# Editing an antibody against a DUF4399 domain

The starting design was an antibody Fv modelled against a DUF4399 domain-containing protein from unclassified Gemmatimonadaceae. All structures and binding effects described here were computed rather than measured.

Target: MPIRFLAAALLAVVSAAPTLRAQATPAQTPAPEISIREPRDGATVPRTFTVVFGLKNWGVAPASVNFPRTGHFHILINTDAGAPGTLIPADSLHRHFGTGAIETTLTLAPGTYTLRAVLGDHEHKVISRELVSAPIRITVR

Starting design: VH: QVQLQQSGDDLVKPGASVKLSCKASGYDFTIYDMDWIKQRPGQGLEWIGRINPGYGYTYYNEIFKGKATLTVDISSSTAYIQLSSLSSEDSAVYFCARGSYDDFSLDYWGQGTSVTVSS VL: DIQMTQSPASLSASVGETVTITCRTSGDIEILVAWYQQKQGKSPQLLVYNTDLLADGVPSRFSGSGSVTQYTLKISSLQPEDFGNYYCQHYKKYPLTFGGGTKVEIK

HC and LC mark the antibody's heavy and light chains, each numbered sequentially. Residues without either label belong to the target.

The heavy chain mostly met target loops. HC Asp28 hydrogen-bonded to Ser64, HC Ile31 rested on Gly98, HC Tyr55 lay against Glu123 and His124, and HC Tyr57 covered Leu87. HC Tyr59 and LC Tyr94 both hydrogen-bonded to the backbone of Ala90. From CDR-H3, HC Tyr101 reached His96, and HC Phe104 met Asp91 and Arg95.

The light chain extended the footprint, with LC Ile31 along Thr107, Leu108 and Ala109, and the backbone of LC Lys92 bonded to Ser92. Arg47 formed a salt bridge with LC Asp52 and a hydrogen bond with the backbone of LC Asn50.

## HC Tyr57→His / LC Asp52→Pro

Relative to the starting design, this pair was likely very detrimental to binding. The variant could not be placed reliably on the target, so its contacts were unknown. Histidine offers Leu87 less hydrophobic surface than tyrosine, and proline cannot form a salt bridge with Arg47. Either change could have been responsible, and both were dropped.

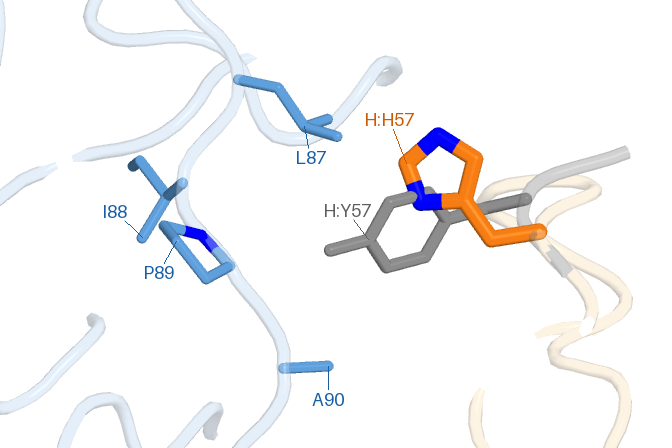
HC Tyr57→His beside Leu87, Pro89 and Ala90, with the old side chain in gray, the new one in orange and target residues in blue. The close-ups each come from a single predicted structure, whose polar contacts are dashed; the text goes by what most predictions agree on, which may be fewer bonds.

## HC Thr30→Ala / HC Gly54→Ala

One would expect this variant to bind more tightly than the starting design. In CDR-H1, HC Thr30 had only grazed Ser64, whereas alanine settled against it. In CDR-H2, HC Gly54 had made no steady contact, and the added methyl group brushed the loop from His122 to His124. Nearby, HC Asn52 gained a hydrogen bond to His124.

Small nonpolar side chains may have let both loops sit closer, though their contributions could not be separated. This became the working design.

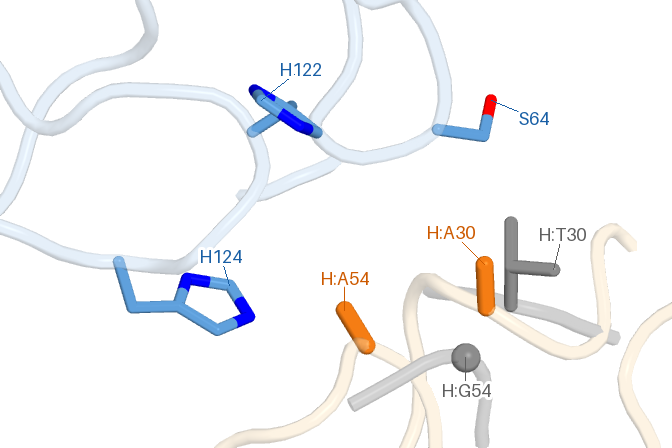
HC Thr30→Ala and HC Gly54→Ala with Ser64, His122 and His124.

## HC Ile31→Asn / HC Ala54→Ser

The predicted affinity of this variant came out far behind that of the working design. HC Ile31 had spanned Gly98 and Thr99, but asparagine kept only Gly98. HC Ser54 made glancing contact with Ala63, His122 and His124.

Elsewhere, HC Tyr55 picked up Leu87, and HC Tyr101 hydrogen-bonded to the backbones of Phe97 and Gly98. Those gains may not have repaid the cost of putting polar groups where nonpolar ones had fitted. Neither edit was kept.

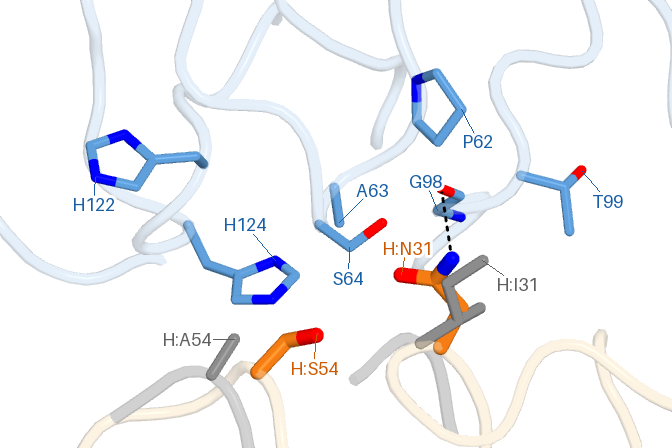
HC Ile31→Asn and HC Ala54→Ser among Ala63, Gly98, Thr99, His122 and His124.

## HC Tyr101→Ser

In our computational screen, this CDR-H3 edit was predicted to strengthen binding. In the working design, the tyrosine had lain against Phe97 and Thr99 and hydrogen-bonded to the latter. Serine gave all that up and only skimmed His96.

The contacts alone did not explain the gain, although the large ring may have been awkward to accommodate. HC Ser101 joined the working design.

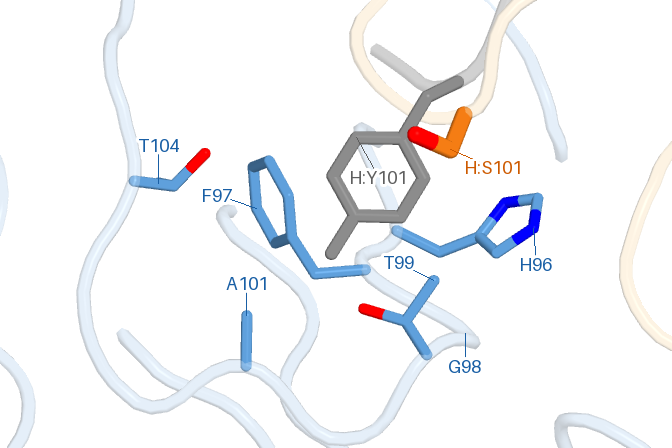
HC Tyr101→Ser near His96, Phe97 and Thr99.

## HC Ile31→Tyr

With this edit applied, predicted binding was sharply reduced. Tyrosine kept the isoleucine's contacts with Gly98 and Thr99 and also reached Pro62. However, both HC Asp28 and HC Ala30 lost their hold on Ser64.

The bulky ring probably displaced the neighbouring stretch of CDR-H1, so one residue gained contact at the loop's expense. HC Ile31 stayed.

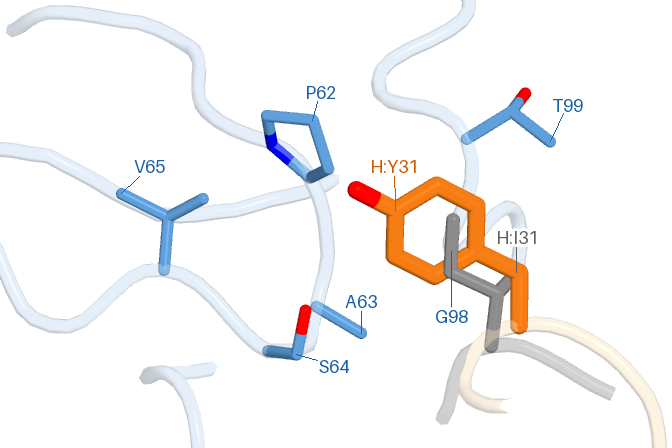
HC Ile31→Tyr with Pro62, Ser64, Gly98 and Thr99.

## HC Ile31→Lys / HC Phe104→Ile

Modelled with the target, this variant was seemingly a much weaker binder than the working design. No dependable arrangement of the complex emerged. Lysine brought a charge to the position that had rested on Gly98 and Thr99, while isoleucine replaced the ring lying over Ala90 and Asp91. Either could have unsettled the interface, and both were discarded.

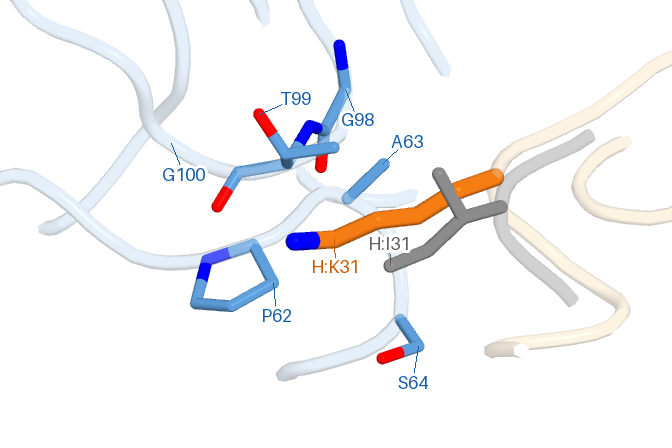
HC Ile31→Lys near Ser64, Gly98 and Thr99, with the variant laid onto the earlier design's pose.

## HC Asn52→Asp / HC Tyr55→Ser

These CDR-H2 edits were likely beneficial for binding, relative to the working design. HC Asp52 preserved the hydrogen bond to His124, and a carboxylate is a good partner for a histidine donor. HC Ser55 only brushed Leu87 and Glu123, which the tyrosine had leaned on.

Around them, HC Ala54 closed onto His124, HC Tyr59 took over from HC Tyr57 in resting against Ala90, and the backbone of HC Asp102 bonded to Arg95. Shedding a ring may have allowed this reseating, but the aspartate could also have contributed. Both edits entered the working design.

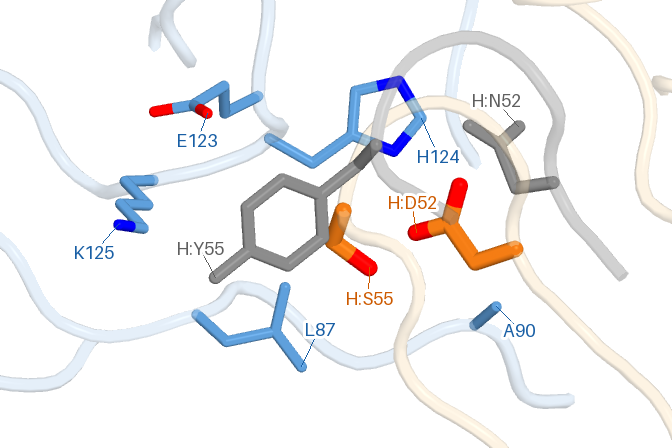
HC Asn52→Asp and HC Tyr55→Ser beside Leu87, Glu123 and His124.

## HC Arg50→Lys / HC Asp52→Ser

One would expect this variant to bind about as tightly as the working design. HC Ser52 lost the bond to His124 and lay loosely near Ala90. HC Lys50 hydrogen-bonded to the Ala90 backbone, where arginine had made no steady contact, and HC Phe104 gained Arg95. The gains and the loss may have cancelled, and the working design was left unchanged.

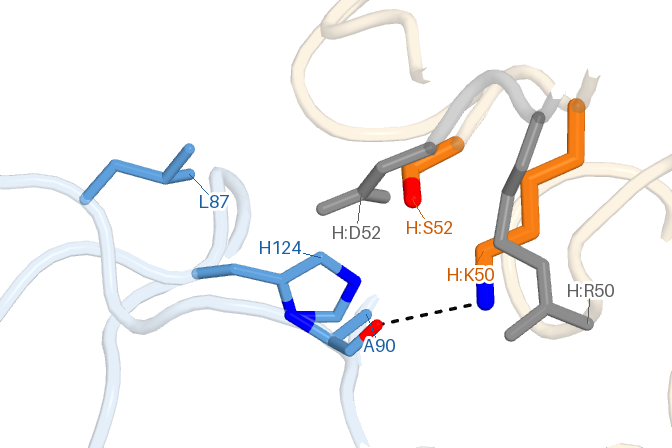
HC Arg50→Lys and HC Asp52→Ser with Leu87, Ala90 and His124.

## LC Glu30→Gly / LC Leu32→Phe

Set against the working design, this variant's computed affinity fell far behind, and its position on the target was uncertain. The original contacts offered little explanation, since LC Glu30 had merely grazed Ala109, and LC Leu32 had only skimmed Ser92 and Arg95.

Both residues flank LC Ile31, however, so a flexible glycine or a larger ring might have disturbed how CDR-L1 presented it. Neither edit was retained.

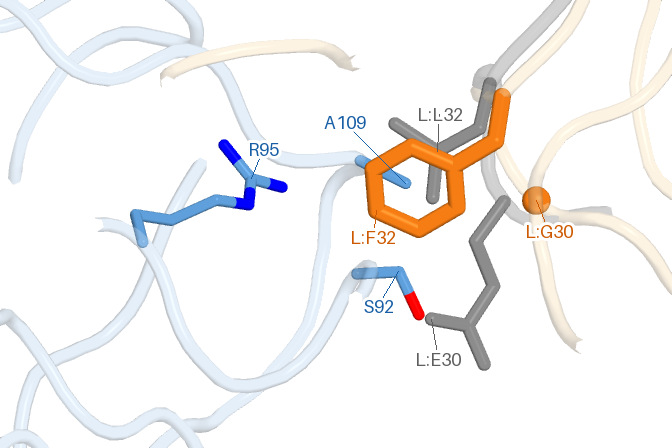
LC Glu30→Gly and LC Leu32→Phe near Ser92, Arg95 and Ala109.

## HC Tyr59→Arg / LC Leu53→Arg

This pair was predicted to weaken binding. HC Tyr59 had both rested on Ala90 and bonded to its backbone, whereas arginine only brushed Pro89, Ala90 and Asp91. LC Leu53 had been in faint contact with Thr107, and its replacement was similarly loose beside Thr48, Thr105 and Thr107.

Neither new charge formed a salt bridge. Losing the tyrosine was a plausible cause, though it was not tested alone, and both edits were set aside.

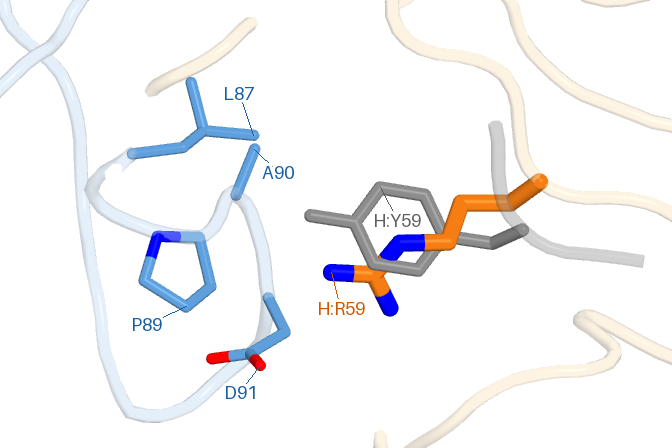
HC Tyr59→Arg beside Pro89, Ala90 and Asp91.

## HC Asp102→Glu / LC Asn50→Arg

With these edits applied, binding was presumably much reduced. HC Glu102 lost the backbone hydrogen bond to Arg95 and only skimmed that residue, Phe97, Thr104 and Thr105. LC Arg50 stayed against Thr107 and bonded to its backbone, but gave up the bond to Arg47 and brought a positive charge close to Arg95.

Repulsion and the lost bonds probably outweighed the gains, which included HC Phe104 reaching His96. The working design stood.

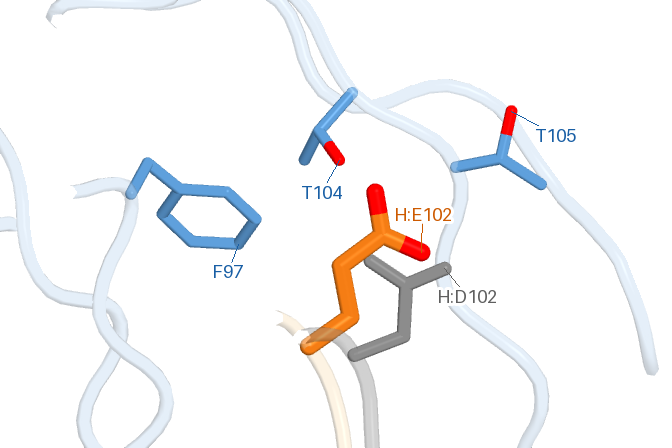
HC Asp102→Glu with Phe97, Thr104 and Thr105.

## HC Ala54→Leu

In the modelled complex, this variant was seemingly a weaker binder than the working design. Leucine kept the contact with His124 and extended to Ala63 and Ser64, while HC Ile31 also gained Ala63. But HC Ala30 left Ser64, and HC Asp52 lost its bond to His124.

The space between these target loops appeared to fit a methyl group, with leucine crowding its neighbours. HC Ala54 remained.

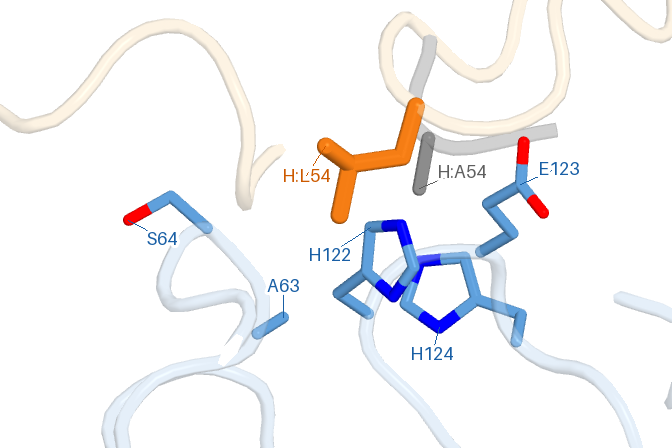
HC Ala54→Leu with Ala63, Ser64 and His124.

## HC Ile31→Val / HC Phe104→Trp

Relative to the working design, this pair was likely neutral for binding. Valine, branched and nonpolar like isoleucine, preserved the contacts with Gly98 and Thr99. Tryptophan still covered Ala90 and Asp91 and spread onto the strand from His94 to His96.

Both edits may have been harmless, or one may have offset the other. They were not carried forward.

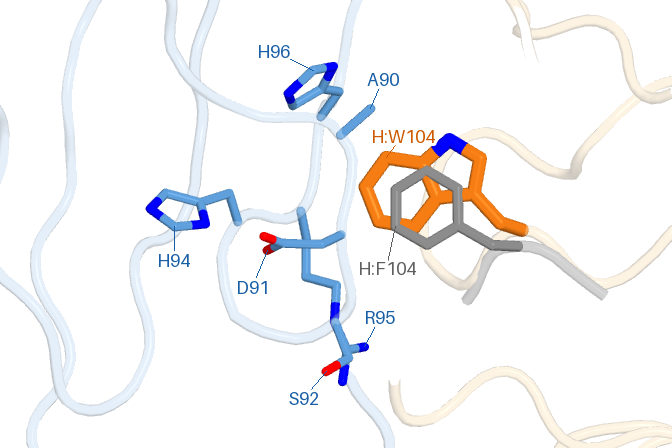
HC Phe104→Trp with Ala90, Asp91, His94, Arg95 and His96.

## HC Ser55→Asn / LC Leu32→Tyr

One would expect this variant to bind more weakly than the working design. HC Asn55 settled against Glu123 and bonded to its backbone, where serine had made only light contact. LC Tyr32 pressed on Ser92 and Arg95, which leucine had skimmed, and hydrogen-bonded to Arg95.

These richer contacts did not account for the decline, though crowding or the cost of burying polar groups might have. Both edits were dropped.

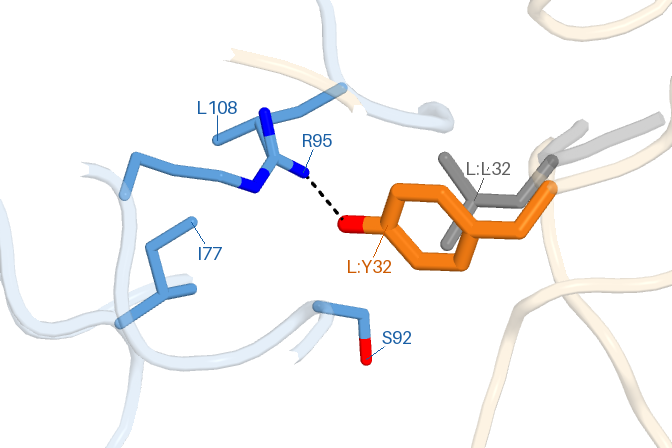
LC Leu32→Tyr beside Ser92 and Arg95.

## The final design

The best design carried HC Thr30→Ala / HC Asn52→Asp / HC Gly54→Ala / HC Tyr55→Ser / HC Tyr101→Ser, with the light chain unchanged. It was predicted to bind far better than the starting design, and its interface was modelled with confidence.

Final design: VH: QVQLQQSGDDLVKPGASVKLSCKASGYDFAIYDMDWIKQRPGQGLEWIGRIDPASGYTYYNEIFKGKATLTVDISSSTAYIQLSSLSSEDSAVYFCARGSSDDFSLDYWGQGTSVTVSS VL: DIQMTQSPASLSASVGETVTITCRTSGDIEILVAWYQQKQGKSPQLLVYNTDLLADGVPSRFSGSGSVTQYTLKISSLQPEDFGNYYCQHYKKYPLTFGGGTKVEIK

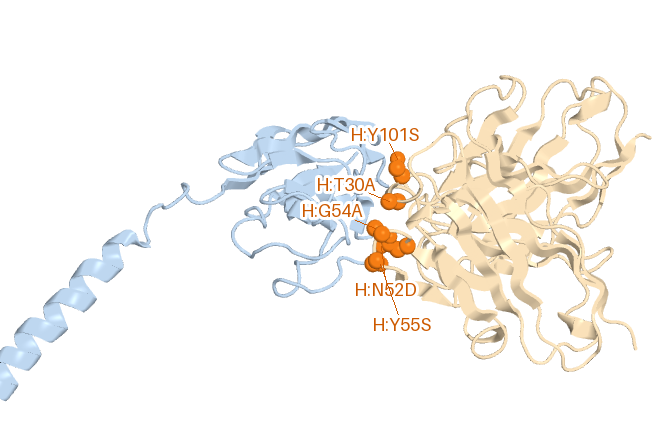
The whole final complex, with the target in pale blue, the binder in pale orange and side chains that differ from the start as orange spheres.

## What this target wants from a binder

The predictions favor a compact heavy-chain surface. That means HC Asp28 and HC Ala30 at Ser64, a branched nonpolar residue such as HC Ile31 over Gly98 and Thr99, and HC Asp52 and HC Ala54 at His124. Serine was preferred to tyrosine at HC 101 and, alongside HC Asp52, at HC 55.

Aromatic residues appear best suited to the loop from Leu87 to Asp91, held by HC Tyr57, HC Tyr59, HC Phe104 and LC Tyr94. The modelled interface also rests on LC Ile31 along Thr107 to Ala109, LC Asp52 paired with Arg47, and backbone bonds from HC Asp102, LC Asn50 and LC Lys92. Several of these were changed only in pairs or never tested, so their individual importance is uncertain.

The clearest things to avoid are a bulky ring at HC 31 and a large side chain at HC 54. Paired edits also argue against polar or charged residues at HC 31, aromatics at LC 32 and positive charge near Arg95. Throughout, the predictions favored side chains that left their neighbours well seated over those that simply touched more of the target.